# Redesigning a Minibinder Against Isopentenyl-diphosphate Delta-isomerase

The target is isopentenyl-diphosphate Delta-isomerase from Archaea, possibly one domain of it.

Target sequence: MRCSLIIPVADGGKFLFSRRAKDKLPFPGTWVCAVGGKVEEGESFEDAARREMREEVGIEMPLRKVCSFEYNVEFNAVFTIFTTDAPLPNELKLDPSEVQYVKAFSLAEMKEMIKESPDDFAPTFRVALKEFEKNL

Starting minibinder sequence: QEVEFKNPRLSRAFNRLRRELEESGGDKAAALRRFIEKLSALIRAAEKLNDPDIKDDLDFLRQVALSFRFIARRAAAQ

The predicted pose of the binder on its target:
Amino acid sequence: MRCSLIIPVADGGKFLFSRRAKDKLPFPGTWVCAVGGKVEEGESFEDAARREMREEVGIEMPLRKVCSFEYNVEFNAVFTIFTTDAPLPNELKLDPSEVQYVKAFSLAEMKEMIKESPDDFAPTFRVALKEFEKNL
Amino acid sequence: QEVEFKNPRLSRAFNRLRRELEESGGDKAAALRRFIEKLSALIRAAEKLNDPDIKDDLDFLRQVALSFRFIARRAAAQ
Repeated sequence: MRCSLIIPVADGGKFLFSRRAKDKLPFPGTWVCAVGGKVEEGESFEDAARREMREEVGIEMPLRKVCSFEYNVEFNAVFTIFTTDAPLPNELKLDPSEVQYVKAFSLAEMKEMIKESPDDFAPTFRVALKEFEKNL
Repeated sequence: QEVEFKNPRLSRAFNRLRRELEESGGDKAAALRRFIEKLSALIRAAEKLNDPDIKDDLDFLRQVALSFRFIARRAAAQ
């Protein structure tokens, strides 16, 4: 399985994350990268990232690859993480079947939230956050 | 919402398990444990097929199983 993840920059040295819809599988109601999804057959990681940005937040803008990593624990996947060079526009078109809301945090704030409420985060997100920070 | 897999038997089996969990009354922790047990059995049965065409279906089911183990752990702590 191949997935593209997008962690856009936000103001003040922060990054944008989303809270998954309460009934959206897998990992309902958890914190995740602001945008993301499965890379489809015939699609590159880059093409999937652009598609997911349009579908989930209604935005088309340049993306920059930060890193790729493998996850081979409970299941097998390859993740590629992208970011932006500028914040997203203030008004986003969110699909409520996918996302409850988006919010900006610093990486330090996010790490503290993981310590306080670890069950609000999937193990895959915790790995992704570490890889993202390491490769910024 | 119902999940659609490439294998329609997996779709029907998984969505049946979801409905059973949603429709369960009484002890939520017991319902979660039963759901996780049946989902694990479904995953093992699908693995025995040795069918490369359902690899993505299996990876998604394994992600769902992981997410519900997190939910069950939190429920048991309360």

Every structure and every effect on binding described here was computed with a structure prediction model, and nothing was measured.

## R18Y and Q63M

Take the starting design as the first template. What happens when R18, on the binder's first helix, becomes tyrosine and Q63, on its third helix, becomes methionine?

Prediction: this variant is expected to be a much stronger binder than the template, so both mutations are carried forward. Y18 still packs against target L25, and M63 still covers target P26, F27 and F75. Nonpolar methionine probably suits those three greasy residues better than a polar amide does. Nearby, the binder's D59 gains a hydrogen bond to the backbone of target N76. The two mutations were not separated.

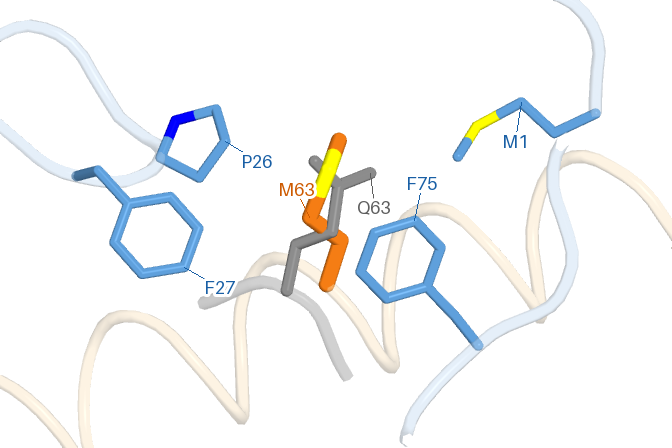
Close-up of Q63M, with the old side chain in gray, the new one in orange and target residues M1, P26, F27 and F75 in blue. Throughout, dashed lines are the polar contacts of just the one model drawn; a bond that most other predictions lack is treated as absent in the text.

## D59N and F70H

Both positions lie on the third helix. How does the template respond when D59 loses its charge as asparagine and F70 is exchanged for histidine?

Prediction: the pair is beneficial, and both mutations enter the template. N59 keeps the hydrogen bond to the backbone of target N76, though it gives up contact with target M1. H70 still packs on target F27 and D119 and loses its packing on F121, but its side chain now hydrogen-bonds to the backbones of D119 and F121. Those new polar contacts may explain the gain, since phenylalanine's side chain cannot make them.

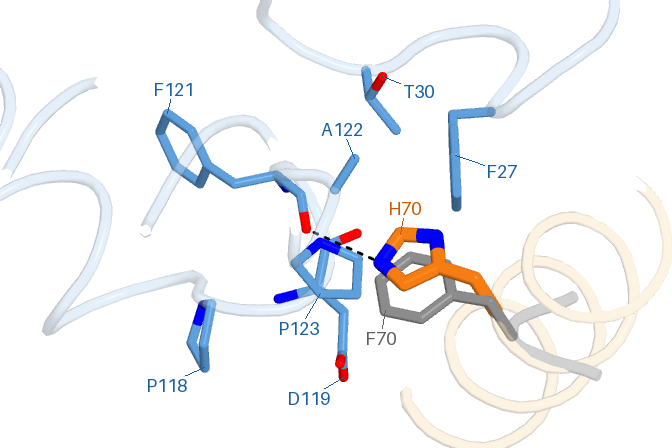
Close-up of F70H with target residues F27, T30, P118, D119, F121, A122 and P123.

## E22Y and N59D

Does it matter if position 59 returns to aspartate, while E22 on the first helix becomes tyrosine?

Prediction: this variant is expected to be a weaker binder than the template, which stays as it was. Position 22 has no steady contact with the target before or after. D59 keeps the hydrogen bond to the backbone of target N76 and even regains contact with M1, so lost contacts at this position don't explain the drop. The restored negative charge may be what fits poorly here. Farther along the helix, H70 loses its hydrogen bond to the backbone of F121.

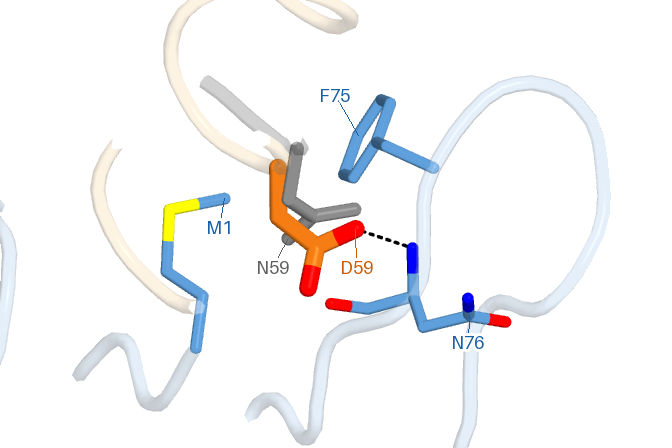
Close-up of N59D with target residues M1, F75 and N76.

## F68M and R73S

Two more third-helix residues change: F68 to methionine, and R73 to the short, uncharged serine. Can the template absorb both?

Prediction: the combination is strongly deleterious, and neither mutation is kept. M68 still packs on target L25, as F68 did. R73, by contrast, had packed on target D119 and formed a salt bridge with it, while S73 has no steady contact at all. Serine carries no charge to pair with the aspartate, a likely part of the loss, though the two mutations were made together.

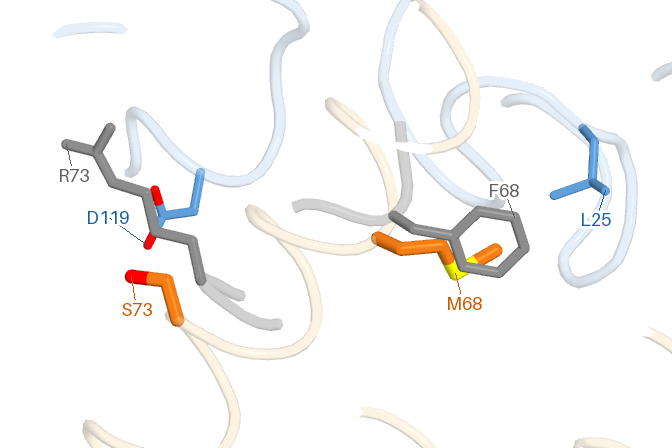
Close-up of F68M and R73S with target residues L25 and D119.

## N59H and A77H

What if histidine is placed at two points on the third helix, replacing N59 and, near the binder's end, A77?

Prediction: a much weaker binder than the template is expected, so the template is unchanged. N59's hydrogen bond to the backbone of target N76 disappears, and H59 has only slight contact with target M1. A77 had only a faint contact with D119, and H77 has none that lasts. Histidine's bulkier ring may not fit where asparagine did.

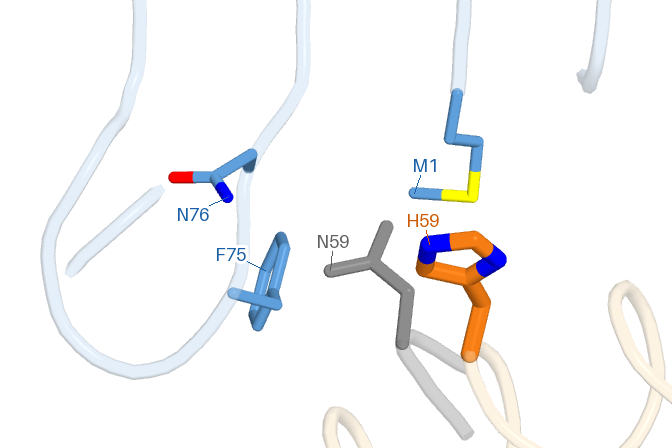
Close-up of N59H with target residues M1, F75 and N76.

## F68K and R69A

Here F68 becomes a charged lysine, and its neighbor R69 is cut back to alanine. How well does the template tolerate this?

Prediction: the pair is strongly deleterious, and the template stands. F68 had packed on target L25, whereas R69 made only a marginal contact with E74. The model places neither new side chain with confidence, so the new contacts cannot be read. A plausible reason is that lysine's charge is a poor partner for nonpolar L25.

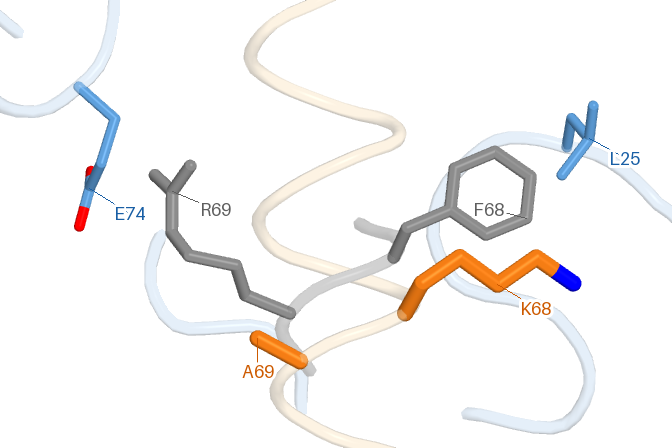
Close-up of F68K and R69A with target residues L25 and E74.

## R62V and L66Q

One turn apart on the third helix, R62 becomes valine and L66 becomes glutamine. Which way does binding move?

Prediction: this variant is expected to bind much more weakly than the template, and both mutations are dropped. L66 had packed on target F27, E74 and F75, while R62 had only light contact with E74 and F75. Neither replacement has a reliable predicted position. Glutamine's polar end is probably unwelcome beside two phenylalanines, but the effect of R62V was not tested separately.

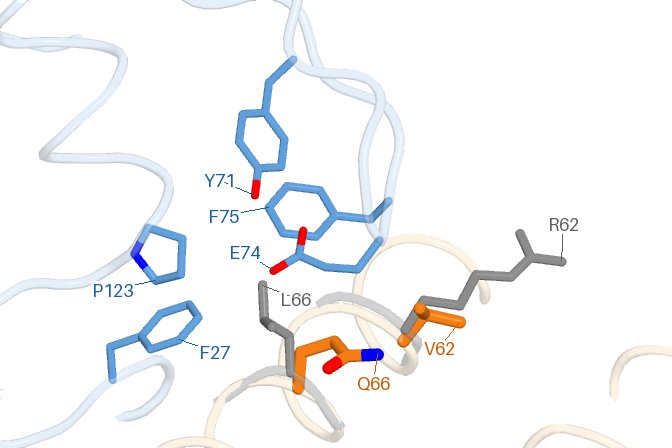
Close-up of L66Q and R62V with target residues F27, Y71, E74, F75 and P123.

## F60E and V64Y

Also one turn apart, F60 becomes a negatively charged glutamate and V64 an aromatic tyrosine. Is that a good trade?

Prediction: the two mutations are beneficial together, and both join the template. F60 had only a slight contact with target K38. E60 forms a salt bridge with K38 and packs on M1, and the pairing of opposite charges may be part of the gain. V64 had no steady contact, while Y64 packs on target L25 and P26. The binder's Y18 also regains its contact with L25.

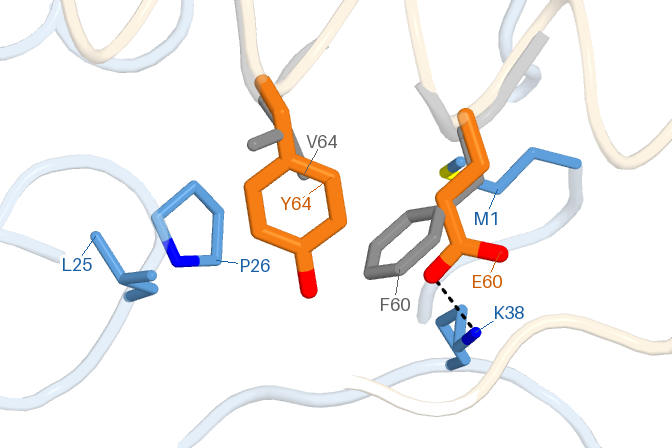
Close-up of F60E and V64Y with target residues M1, L25, P26 and K38.

## R62K and I71T

Suppose R62 keeps its positive charge but becomes lysine, while I71 on the same helix becomes the smaller, more polar threonine. Does the template notice?

Prediction: the pair is neutral, and the template is retained. K62 has the same light contact with target E74 and F75 that R62 had. T71 holds target P28 less firmly than I71 did, which suggests that this contact contributes little. Meanwhile, the side chain of R74 picks up a hydrogen bond to the backbone of target G29.

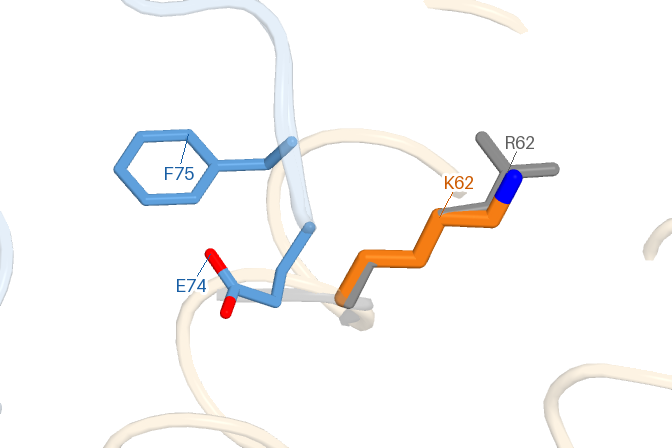
Close-up of R62K with target residues E74 and F75.

## F68I and A77L

Can a branched, nonaromatic isoleucine stand in for F68 if A77 becomes leucine at the same time?

Prediction: a weaker binder than the template is expected, and neither mutation is adopted. I68 has only slight contact with target L25, where F68 packed firmly. L77 does pack on D119, and R73 gains a salt bridge with the same aspartate, but these additions don't rescue the variant. Isoleucine's smaller side chain may simply cover less of L25.

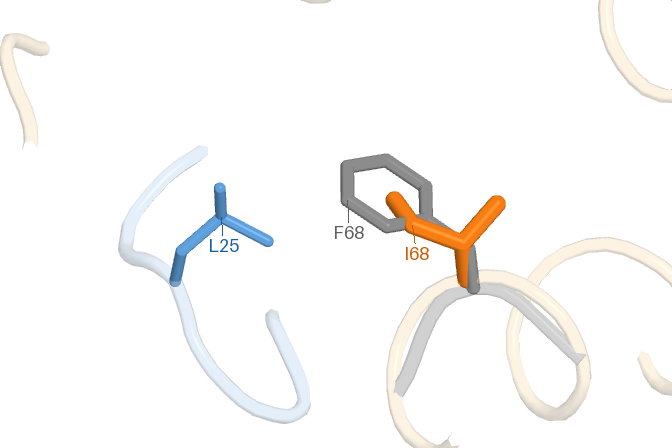
Close-up of F68I with target residue L25.

## N7S and A41G

These positions lie away from the third helix: N7 in a loop and A41 on the second helix. What do serine and glycine do there?

Prediction: neutral, with no meaningful change from the template, which is kept. Neither position has steady contact with the target before or after mutation. That lack of contact is the likeliest reason for the flat result.

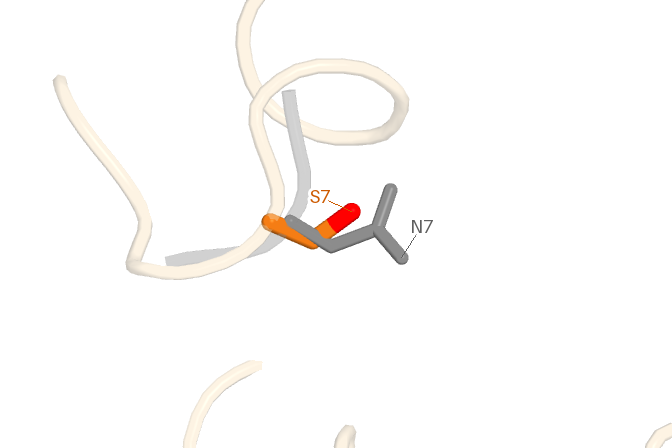
Close-up of N7S, with no target residue close enough to be drawn.

## L49A and R62K

R62K returns, this time alongside L49A on the second helix. Does the new partner alter the result?

Prediction: this variant is expected to bind about as well as the template, so no change is carried forward. Position 49 has no steady target contact with either residue, and K62 again makes the same light contact with target E74 and F75 as R62. Because lysine preserves the positive charge, it is probably an adequate substitute.

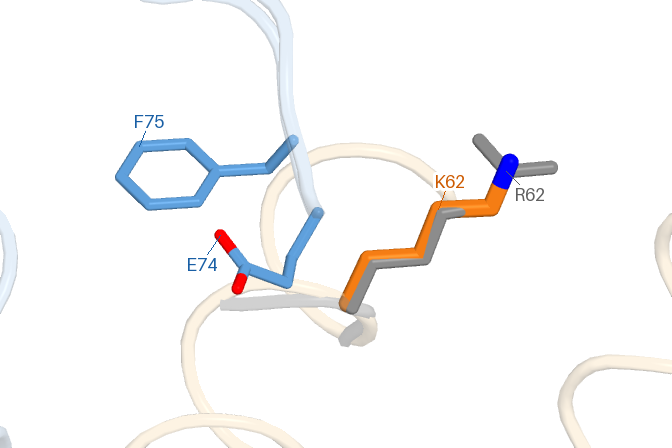
Close-up of R62K with target residues E74 and F75.

## N7S and A75L

What if N7S is combined with a larger, greasier residue at position 75, near the end of the third helix?

Prediction: the pair is neutral, and the template remains in place. Neither S7 nor L75 establishes steady contact with the target. R73 gains a salt bridge with target D119, yet binding is not predicted to improve. The added bulk at position 75 probably has nothing on the target to press against.

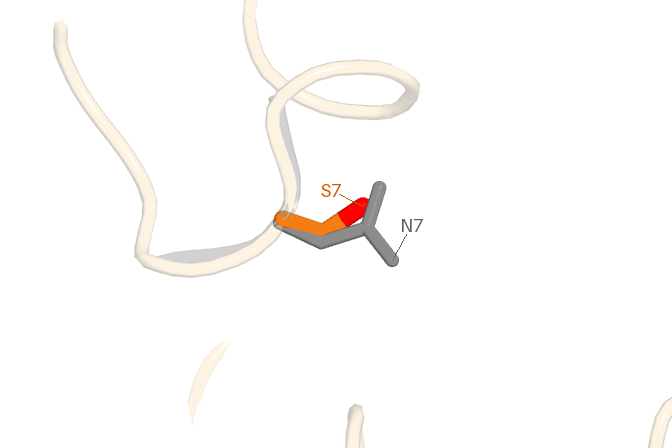
Close-up of N7S, with no target residue close enough to be drawn.

## N59M and F68M

Methionine now replaces both N59 and F68 on the third helix. Is its flexible, nonpolar side chain a good choice at these positions?

Prediction: the double mutation is strongly deleterious, and the template is left alone. M59 packs on target F75 and N76 but loses the hydrogen bond to N76's backbone, which methionine's side chain is poorly suited to replace. M68 has only slight contact with L25. E60 also loses its packing on target M1. The contacts cannot divide the blame between the two mutations.

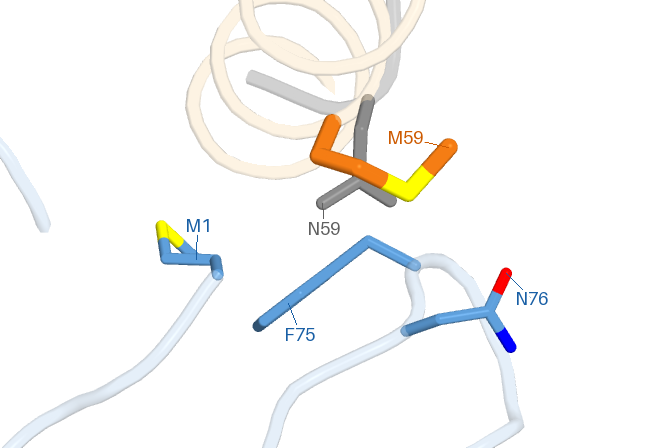
Close-up of N59M with target residues M1, F75 and N76.

## F68L and H70F

Here F68 becomes leucine, and H70 returns to the phenylalanine of the starting design. What is the net effect?

Prediction: this variant is expected to be a weaker binder, and the template holds. F70 packs on more of the target than H70 did, touching F27, T30, D119, F121, A122 and P123. However, it loses the side-chain hydrogen bonds to the backbones of D119 and F121, and L68 no longer has steady contact with L25. Extra nonpolar contact apparently doesn't make up for these losses.

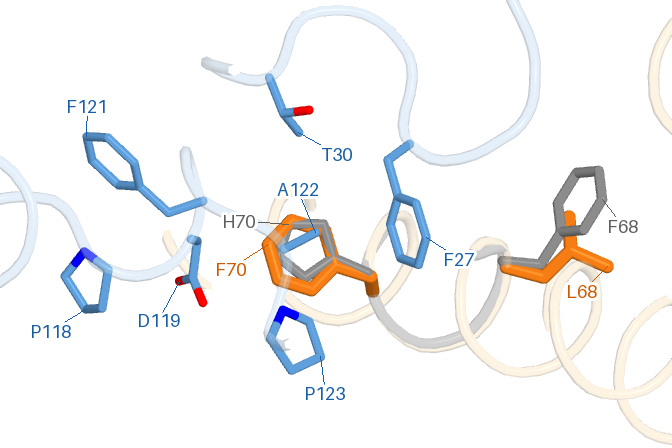
Close-up of H70F and F68L with target residues F27, T30, P118, D119, F121, A122 and P123.

## N59Y and E60V

Neighbors on the third helix change together: N59 to a large aromatic tyrosine, and E60 to a small nonpolar valine. Do they still work as a pair?

Prediction: a much weaker binder than the template is expected, so both mutations are rejected. Y59 packs on target M1 and F75 but gives up the hydrogen bond to the backbone of N76. V60 loses both the packing on M1 and the salt bridge with K38. Valine has no charge to offer that lysine, a likely contributor to the fall.

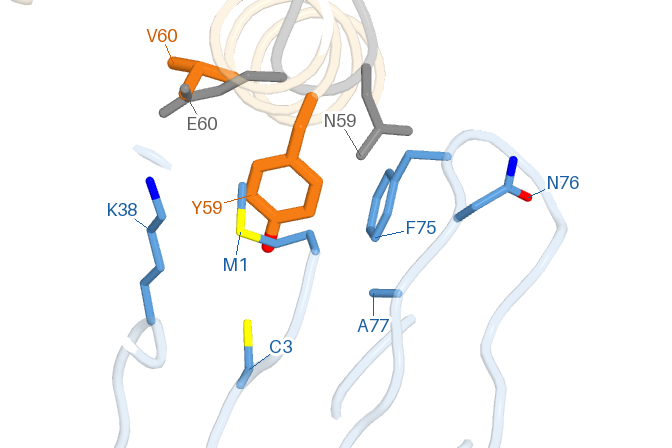
Close-up of N59Y and E60V with target residues M1, C3, K38, F75, N76 and A77.

## E60F and L66V

Position 60 returns to phenylalanine, and L66 is trimmed to valine. How much do these third-helix changes matter?

Prediction: the pair is deleterious, and the template is unchanged. F60 still packs on target M1 and K38, but the salt bridge with K38 is gone. V66 stays on F27, E74 and F75 while losing P123, perhaps because valine is shorter than leucine. Either change could account for the result.

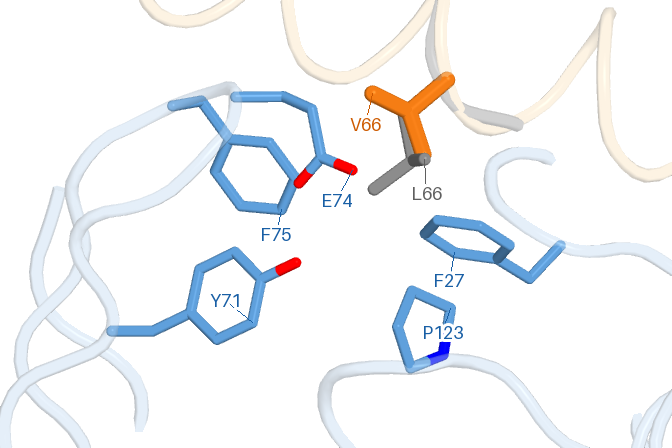
Close-up of L66V with target residues F27, Y71, E74, F75 and P123.

## N59D and Y64V

What if two positions on the third helix revert to their starting residues, aspartate at 59 and valine at 64?

Prediction: this variant is expected to be a much weaker binder than the template, which is kept. D59 retains its hydrogen bond to the backbone of target N76, so that contact again fails to explain the loss. V64 has no steady contact, whereas Y64 packed on L25 and P26. Valine is probably too small to reach them.

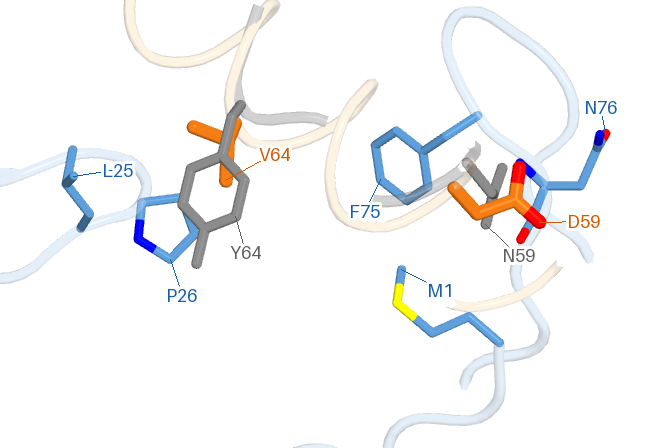
Close-up of N59D and Y64V with target residues M1, L25, P26, F75 and N76.

## Y64H and I71L

Y64 is exchanged for another aromatic residue, histidine, and I71 for its close relative leucine. Does either swap shift the balance?

Prediction: together they are neutral, and the template stays as it is. H64 has only slight contact with target L25 and P26, while L71 packs on P28 just as I71 did. The side chain of Q1 gains a hydrogen bond to the backbone of L25, which may offset the looser hold at position 64.

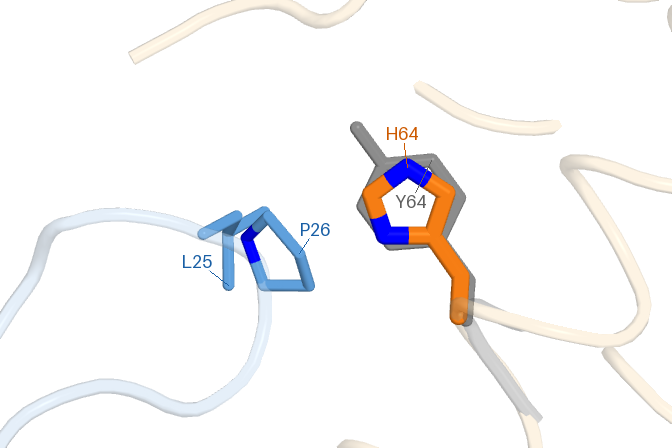
Close-up of Y64H with target residues L25 and P26.

## The final design

The best design overall is the template after F60E and V64Y. It carries R18Y, D59N, F60E, Q63M, V64Y and F70H, and is predicted to be a much stronger binder than the starting design.

Final minibinder sequence: QEVEFKNPRLSRAFNRLYRELEESGGDKAAALRRFIEKLSALIRAAEKLNDPDIKDDLNELRMYALSFRHIARRAAAQ

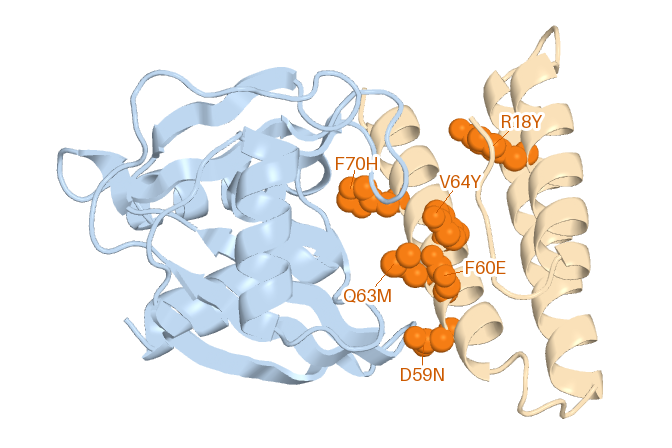
The whole final complex, with the target in pale blue, the binder in pale orange and the side chains that differ from the start as orange spheres.

## What this target wants from a binder

The predictions favor a third helix that does most of the work, with a different kind of side chain for each part of the surface.

Against the target's greasy patch, they favor nonpolar or aromatic residues. F68 on L25 is the clearest case: lysine, methionine, isoleucine and leucine all appear in weaker variants, though always with a second mutation. L66, which reaches F27, F75 and P123, also looks best left as leucine. M63 and Y18 came in together with a large predicted gain, but neither was tested alone. At position 64 an aromatic ring seems preferable to valine.

At the edges, polarity matters more. Asparagine is the favored residue at 59: aspartate, histidine, methionine and tyrosine all accompany losses, again never alone. Glutamate at 60 can pair with K38, and histidine at 70 can hydrogen-bond to the backbones of D119 and F121. R73 is probably worth keeping near D119, although gaining a salt bridge there did not by itself signal a better design.

Other positions offer freedom. Lysine can replace R62, and I71 tolerates threonine or leucine. Changes at positions 7, 41, 49 and 75, which lack steady target contact, are predicted to matter little.

What the predictions advise against, then, is replacing the phenylalanine over L25, putting a polar side chain at 66, and giving up the negative charge opposite K38. Counting contacts is not enough either, since several variants gained some and were still predicted to bind more weakly.